# An antibody Fv against an acidic loop and its flanking strands

A glutamate in a strongly acidic loop is the most distinctive residue of this site on a bacterial virulence factor domain-containing protein. The binder is an antibody Fv, with residues numbered sequentially along each chain. Every structure here is computed, and every statement about binding comes from prediction rather than measurement.

Target sequence: MATYKILYWQEVPSQIRAEDGEDEITLPMPPKFMERIDQLATQRGLHGSDDYLAQWRWSDEEEREGSAQEVAEAVKAELESNCP

Starting design: VH: DVQLQESGPSLVKPSQTLSLTCSVTGDSITKRKWSWIRKFPGNRLEYMGYVSKDGDTDYNPSLKSRISITRDTSKNQYYLDLNSVTTEDTATYYCANRKLRYWGQGTLVTVSA VL: DIVLTQSPATLSVTPGNSVSLSCRASQSVYMNLHWYQQKSHESPRLLIKFANELASGIPSRFSGSGSGTDFTLSINSVETEDFGMYFCQQSYDTPFTFGGGTKLEIK

In silico complex, binder last:
Amino acid sequence: MATYKILYWQEVPSQIRAEDGEDEITLPMPPKFMERIDQLATQRGLHGSDDYLAQWRWSDEEEREGSAQEVAEAVKAELESNCP
Amino acid sequence: DVQLQESGPSLVKPSQTLSLTCSVTGDSITKRKWSWIRKFPGNRLEYMGYVSKDGDTDYNPSLKSRISITRDTSKNQYYLDLNSVTTEDTATYYCANRKLRYWGQGTLVTVSA
Amino acid sequence: DIVLTQSPATLSVTPGNSVSLSCRASQSVYMNLHWYQQKSHESPRLLIKFANELASGIPSRFSGSGSGTDFTLSINSVETEDFGMYFCQQSYDTPFTFGGGTKLEIK
Repeated sequence: MATYKILYWQEVPSQIRAEDGEDEITLPMPPKFMERIDQLATQRGLHGSDDYLAQWRWSDEEEREGSAQEVAEAVKAELESNCP
Repeated sequence: DVQLQESGPSLVKPSQTLSLTCSVTGDSITKRKWSWIRKFPGNRLEYMGYVSKDGDTDYNPSLKSRISITRDTSKNQYYLDLNSVTTEDTATYYCANRKLRYWGQGTLVTVSA
Repeated sequence: DIVLTQSPATLSVTPGNSVSLSCRASQSVYMNLHWYQQKSHESPRLLIKFANELASGIPSRFSGSGSGTDFTLSINSVETEDFGMYFCQQSYDTPFTFGGGTKLEIK
């Protein structure tokens, strides 16, 4: 069993962190996700440093069967498939 | 507070087995993965391996024919055995948790005739 | 094994100045790169985890940046207690590996 959480900027995922006890791993989303964050920050008038930084949040932790590596990669793939 | 302390001999002869003990206080060894790390002369650090909460082990492939990491949950201790040592095994040996957040103070082991 | 190459090997600095230390990985470790400080006769101390997260109790003059293969530890306005060895460590693949270290010394 591993637990994982996702770092969001508003609704856009940027990275996944998973652990299965003492092992932890972080995977970033592909670069297009940061490009999307940059686009949304501009569109939504959040380009000031404090307002932009305030939008980062971790999701709640969830559990999934597998190693930290396996879970992080599976969650990343699912998040990729949900983004056109 | 979690504390770790290494103990064992400071001098070992070539071809013998290097044996060290890590005593853990402030937490049960059954709750974490526990590691051994060594630092060679010249500041090179090597991750040797760990024992998991269930007693399973994972060793650095460079050492796997010579290394054994075991534990005694009743004493809250875990151990390093390194077989067939040479002078190249001279190093400061550290115990630590898997995440490398809690470290022992280190013990220098010299391998010399 | 993933090789971590640190540069420079030694860095001399006058207290109050800022420095940057480099760590390069032989293959991507994504964000799974951590920085440690080790002073003489002490065990290693975690400074930065996951490339850019400041560890608990570490002064804010320390910061980390980078991802993939290129990483930087920055110390803004070096203090006398900062002198010692600095190591990077990757946790992406087994076995965990360390860089060769950078010695930070007084100029």

That glutamate, Glu22, lies in the target loop from Asp20 to Asp23, which the starting heavy-chain CDRs meet with lysines and arginines. The light-chain CDRs cover the adjoining strands, at target Arg17 and from Glu24 to Pro28.

## Light-chain contacts at target Ile25 and Thr26

The first variant has valine in place of light-chain Met31, which rests on target Thr26, and methionine in place of light-chain Tyr92, which rests on target Ile25. By the model's reckoning, it is a stronger binder than the starting design, and it becomes the running best. Val31 keeps the Thr26 contact, while Met92 only grazes Ile25. This variant alone cannot divide the credit between them.

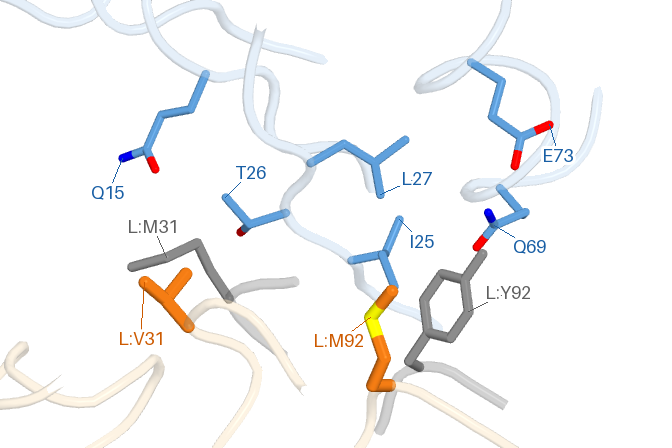
Valine in place of light-chain Met31 and methionine in place of light-chain Tyr92, with old side chains gray, new ones orange, and target residues, including Ile25 and Thr26, blue. In every panel, a dashed line is a polar contact in that particular model; the description keeps to bonds found in a majority of the models.

Next comes serine in place of light-chain Asn32, which hydrogen-bonds to the backbone of target Thr26. Should the binder carry this substitution, its predicted affinity falls sharply. The model cannot place the variant reliably, perhaps because serine is too short to reach the strand's backbone.

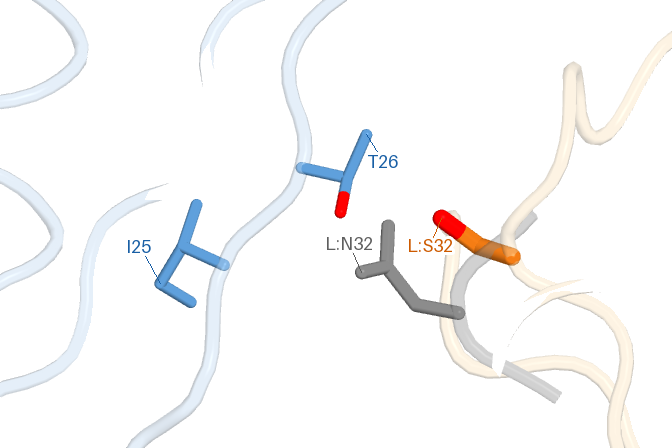
Serine in place of light-chain Asn32, beside target Ile25 and Thr26.

## CDR-H3 at target Glu19

Heavy-chain Lys99 forms a salt bridge with target Glu19 and lies against Glu22 and Glu24. With isoleucine in place of this lysine, the modelled hold on the target is looser. Ile99 touches only target Asp23, and a hydrocarbon side chain probably suits this cluster of carboxylates poorly.

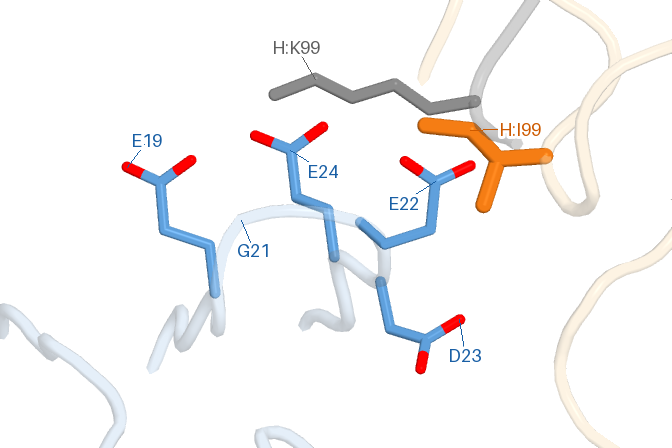
Isoleucine in place of heavy-chain Lys99, among target Glu19, Glu22, Asp23 and Glu24.

## Light-chain aromatics over the strands

Light-chain Tyr30 hydrogen-bonds to target Gln15 and covers Thr26, Leu27 and Pro28. Phenylalanine in place of Tyr30 seems to help predicted binding, and it is carried forward. The ring contacts all four residues without the hydrogen bond, suggesting that this partly nonpolar patch rewards packing more than a hydroxyl. Elsewhere, heavy-chain Lys53 gains contact with target Glu22, while heavy-chain Arg32 loses its salt bridge there.

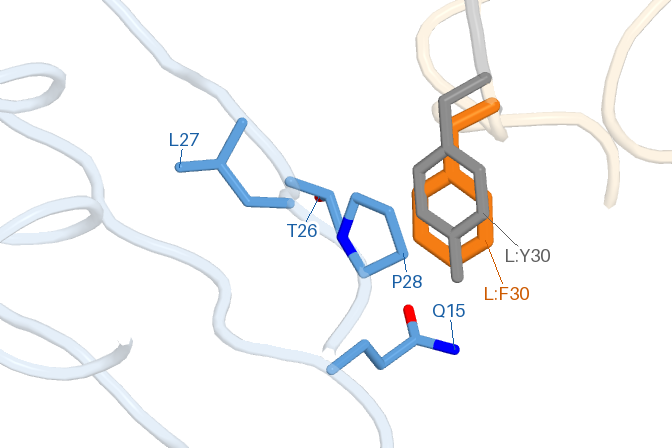
Phenylalanine in place of light-chain Tyr30, beside target Gln15, Thr26, Leu27 and Pro28.

Consider isoleucine in place of light-chain Phe50, whose ring spans target Arg17, Glu24, Ile25 and Thr26. Relative to the running best, computed affinity is lowered. Ile50 retains only Arg17 and Glu24, and target Glu24 loses both its contact with heavy-chain Lys99 and its salt bridge with heavy-chain Arg101. The branched side chain apparently covers the strands less well than a flat ring.

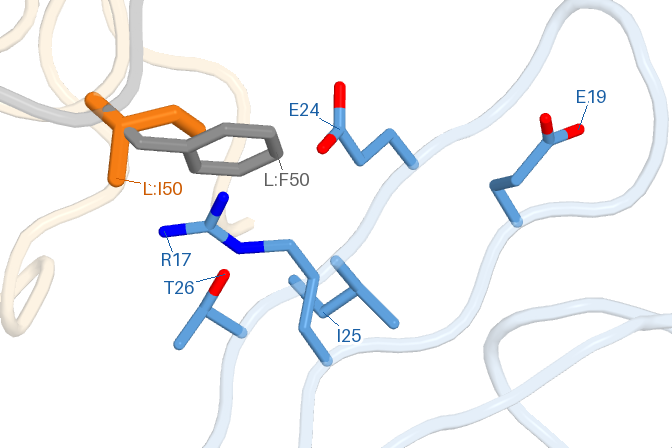
Isoleucine in place of light-chain Phe50, near target Arg17, Glu24, Ile25 and Thr26.

Tyrosine in place of light-chain Phe50 adds a hydroxyl to the same ring. In terms of predicted binding, it is a large step backward. Tyr50 gains a hydrogen bond to target Glu24 but loses Ile25, and the same two heavy-chain contacts with Glu24 disappear. The hydroxyl may compete for that carboxylate, so that a new hydrogen bond comes at a net cost.

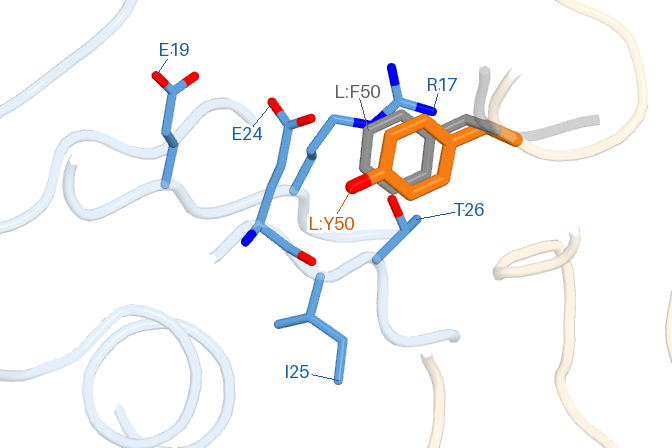
Tyrosine in place of light-chain Phe50, near target Arg17, Glu24, Ile25 and Thr26.

## CDR-H3 at target Asp23

Heavy-chain Arg98 forms a salt bridge with target Asp23. The model rates a variant with lysine in place of Arg98 about as good a binder as the running best, which stays unchanged. Lys98 keeps the salt bridge and lies against Asp23, so the two cations appear interchangeable.

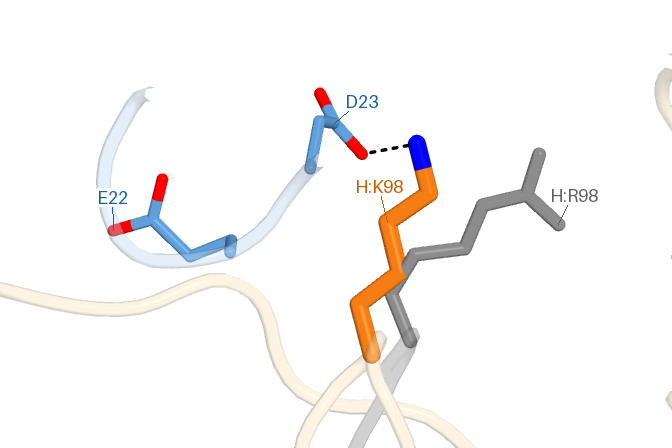
Lysine in place of heavy-chain Arg98, beside target Glu22 and Asp23.

With asparagine in place of heavy-chain Arg98, the side chain facing Asp23 becomes neutral. Affinity is expected to rise, and this variant becomes the running best. Asn98 hydrogen-bonds to Asp23, heavy-chain Lys33 gains contact with that aspartate, and heavy-chain Lys53 gains a backbone hydrogen bond with target Glu22. A short amide may let the loop settle closer than either long cation allows.

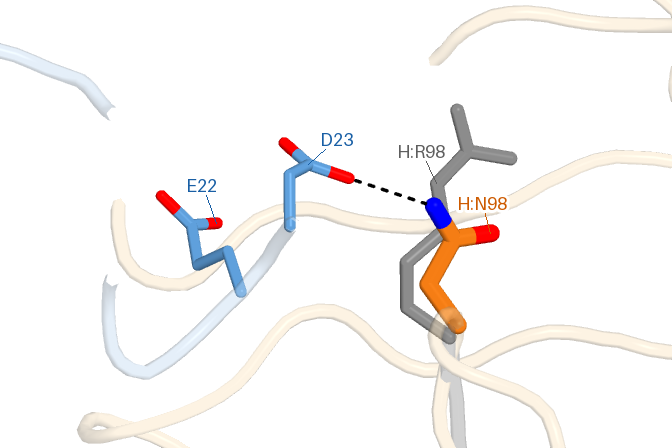
Asparagine in place of heavy-chain Arg98, beside target Glu22 and Asp23.

## CDR-L3 near target Ile25

Tyrosine in place of light-chain Met92, which only brushes target Ile25, restores the starting residue. The computed hold on the target loosens. Tyr92 makes no lasting target contact, and heavy-chain Arg32 picks up target Gly21. These contacts do not explain the decline, but the outcome suggests that Met92 contributed to the first variant's gain.

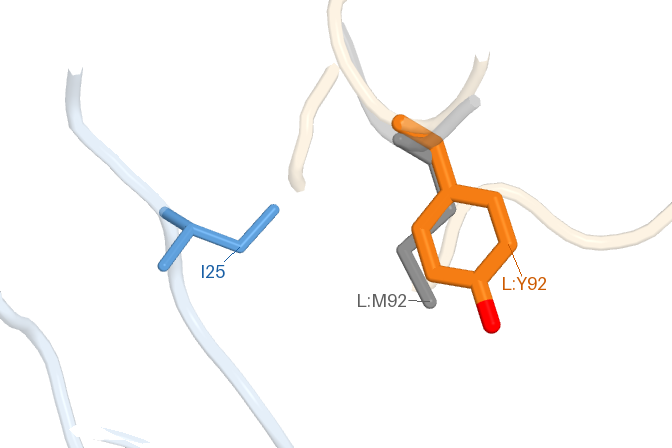
Tyrosine in place of light-chain Met92, near target Ile25.

## Target Glu22 and the strand surface

One variant pairs tyrosine in place of heavy-chain Lys53, which lies against target Glu22 and shares a backbone hydrogen bond with it, with tyrosine in place of light-chain Phe30, which covers target Gln15 and Thr26 through Pro28. Together they seem to hurt predicted binding badly, and no dependable complex emerges. Tyr30 was the less favored residue earlier, and losing a cation beside Glu22 may add to the cost, but their shares are unknown.

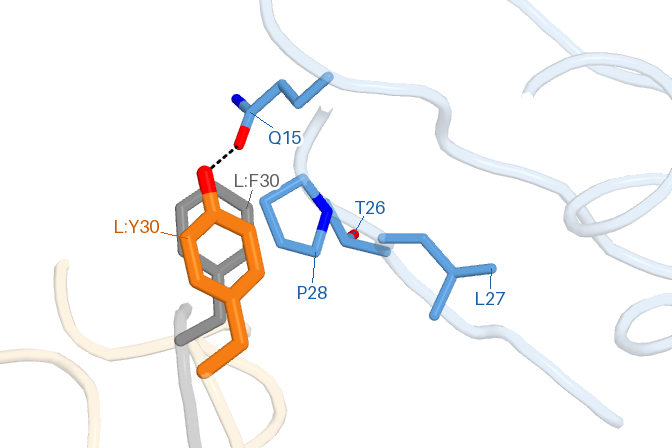
Tyrosine in place of light-chain Phe30, beside target Gln15, Thr26, Leu27 and Pro28.

Now consider glutamine in place of light-chain Asn32, the partner of the target's Thr26 backbone, together with arginine in place of light-chain Phe50, the ring across the strands. Modelled affinity is greatly lowered, and the binding geometry is uncertain. Glutamine may be too long for the hydrogen bond, and arginine may be repelled by target Arg17. Neither effect is isolated.

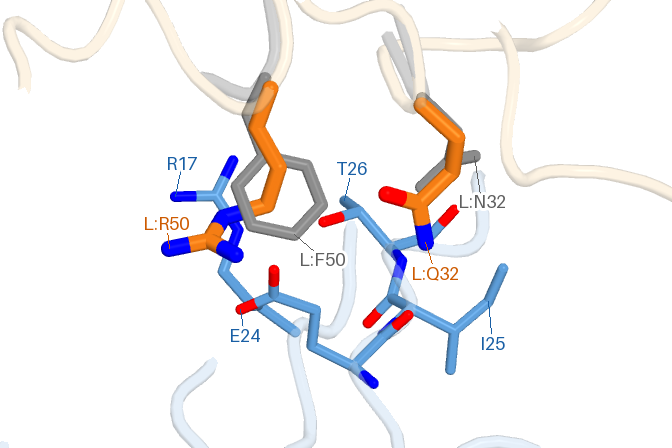
Glutamine in place of light-chain Asn32 and arginine in place of light-chain Phe50, laid onto the earlier design's pose near target Arg17, Glu24, Ile25 and Thr26.

Lysine in place of light-chain Phe50 alters only the residue spanning target Arg17 and Glu24 through Thr26. For predicted binding, this is a major setback, with no reliable placement on the target. Although Glu24 offers an opposite charge, lysine probably cannot replace the ring's broad packing.

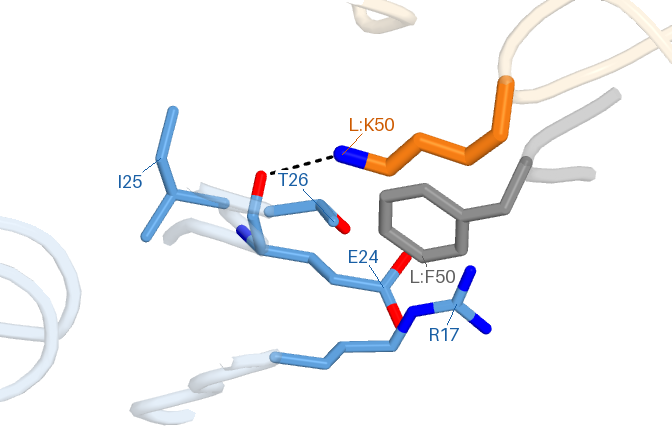
Lysine in place of light-chain Phe50, near target Arg17, Glu24, Ile25 and Thr26.

## Heavy-chain contacts around the acidic loop

Heavy-chain Arg32 now only skims target Gly21 and Glu22. With lysine in place of Arg32, the model finds a binder about equal to the running best, and the substitution is not kept. Lys32 rests on Gly21, consistent with a peripheral position that accepts either cation.

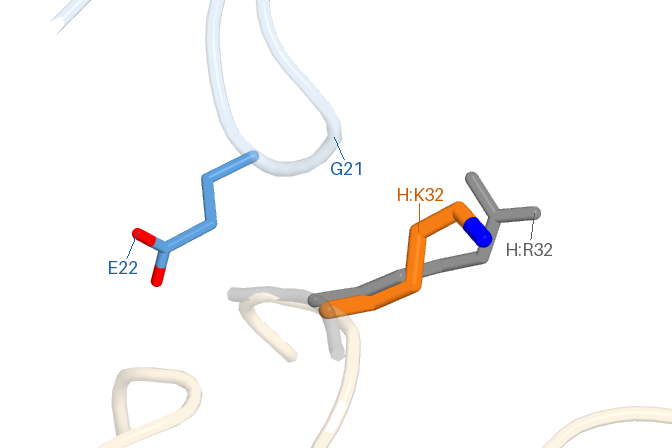
Lysine in place of heavy-chain Arg32, beside target Gly21 and Glu22.

Heavy-chain Lys99 now pairs with target Glu19, hydrogen-bonds to the Asp20 backbone and lies along Glu22, Asp23 and Glu24. Should serine stand in place of this lysine, expected affinity falls steeply. The model settles on no convincing arrangement. Serine, like isoleucine, lacks the charge and reach that these contacts likely require.

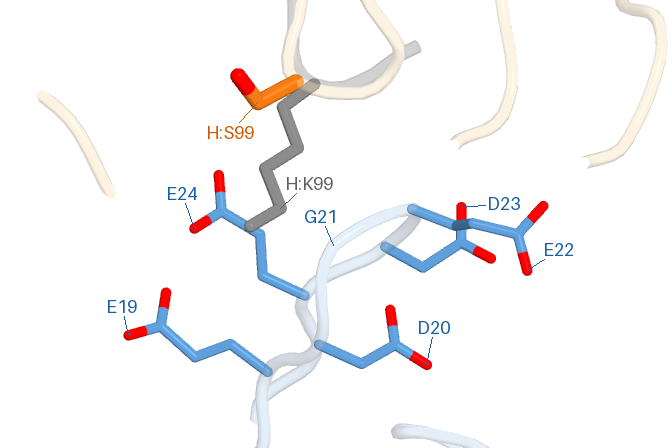
Serine in place of heavy-chain Lys99, laid onto the earlier design's pose beside target Glu19 through Glu24.

Heavy-chain Ser52 makes slight contact with target Glu22. With tyrosine in place of Ser52, the predicted hold is much looser. Tyr52 lies against Glu22, which also gains a salt bridge with heavy-chain Arg32 and a backbone hydrogen bond with heavy-chain Lys33, but loses both interactions with heavy-chain Lys53. The bulky ring may push the loop into a less favorable position despite the added contacts.

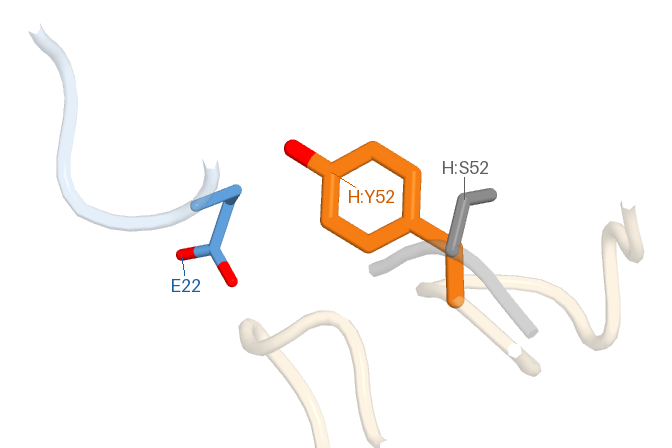
Tyrosine in place of heavy-chain Ser52, beside target Glu22.

## What the target wants from a binder

The best design overall carries heavy-chain Asn98 and light-chain Phe30, Val31 and Met92. It is predicted to bind far better than the starting design, with a confidently modelled interface.

Final design: VH: DVQLQESGPSLVKPSQTLSLTCSVTGDSITKRKWSWIRKFPGNRLEYMGYVSKDGDTDYNPSLKSRISITRDTSKNQYYLDLNSVTTEDTATYYCANNKLRYWGQGTLVTVSA VL: DIVLTQSPATLSVTPGNSVSLSCRASQSVFVNLHWYQQKSHESPRLLIKFANELASGIPSRFSGSGSGTDFTLSINSVETEDFGMYFCQQSMDTPFTFGGGTKLEIK

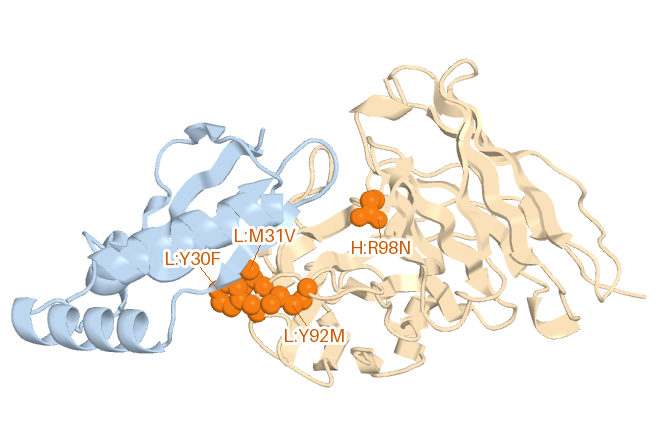
The whole final complex, with the target pale blue, the binder pale orange and side chains that differ from the start as orange spheres.

Around the target's acidic loop, the predictions favor a long cation at heavy-chain position 99, a neutral amide at 98 facing Asp23, and small serine over tyrosine at 52. Heavy-chain Lys33, Lys53 and Arg101 also engage target Asp23, Glu22 and Glu24, respectively, although none is tested alone.

Over the strands, they favor phenylalanine at light-chain positions 30 and 50, asparagine at 32 for the target's Thr26 backbone, and methionine over tyrosine at 92. Light-chain Val31 rests on Thr26, and light-chain Glu53 pairs with target Arg17.

The predictions argue against adding a hydroxyl to either phenylalanine, replacing light-chain Phe50 with a branched or positive side chain, shortening light-chain Asn32, or trading heavy-chain Lys99 for a shorter, uncharged residue.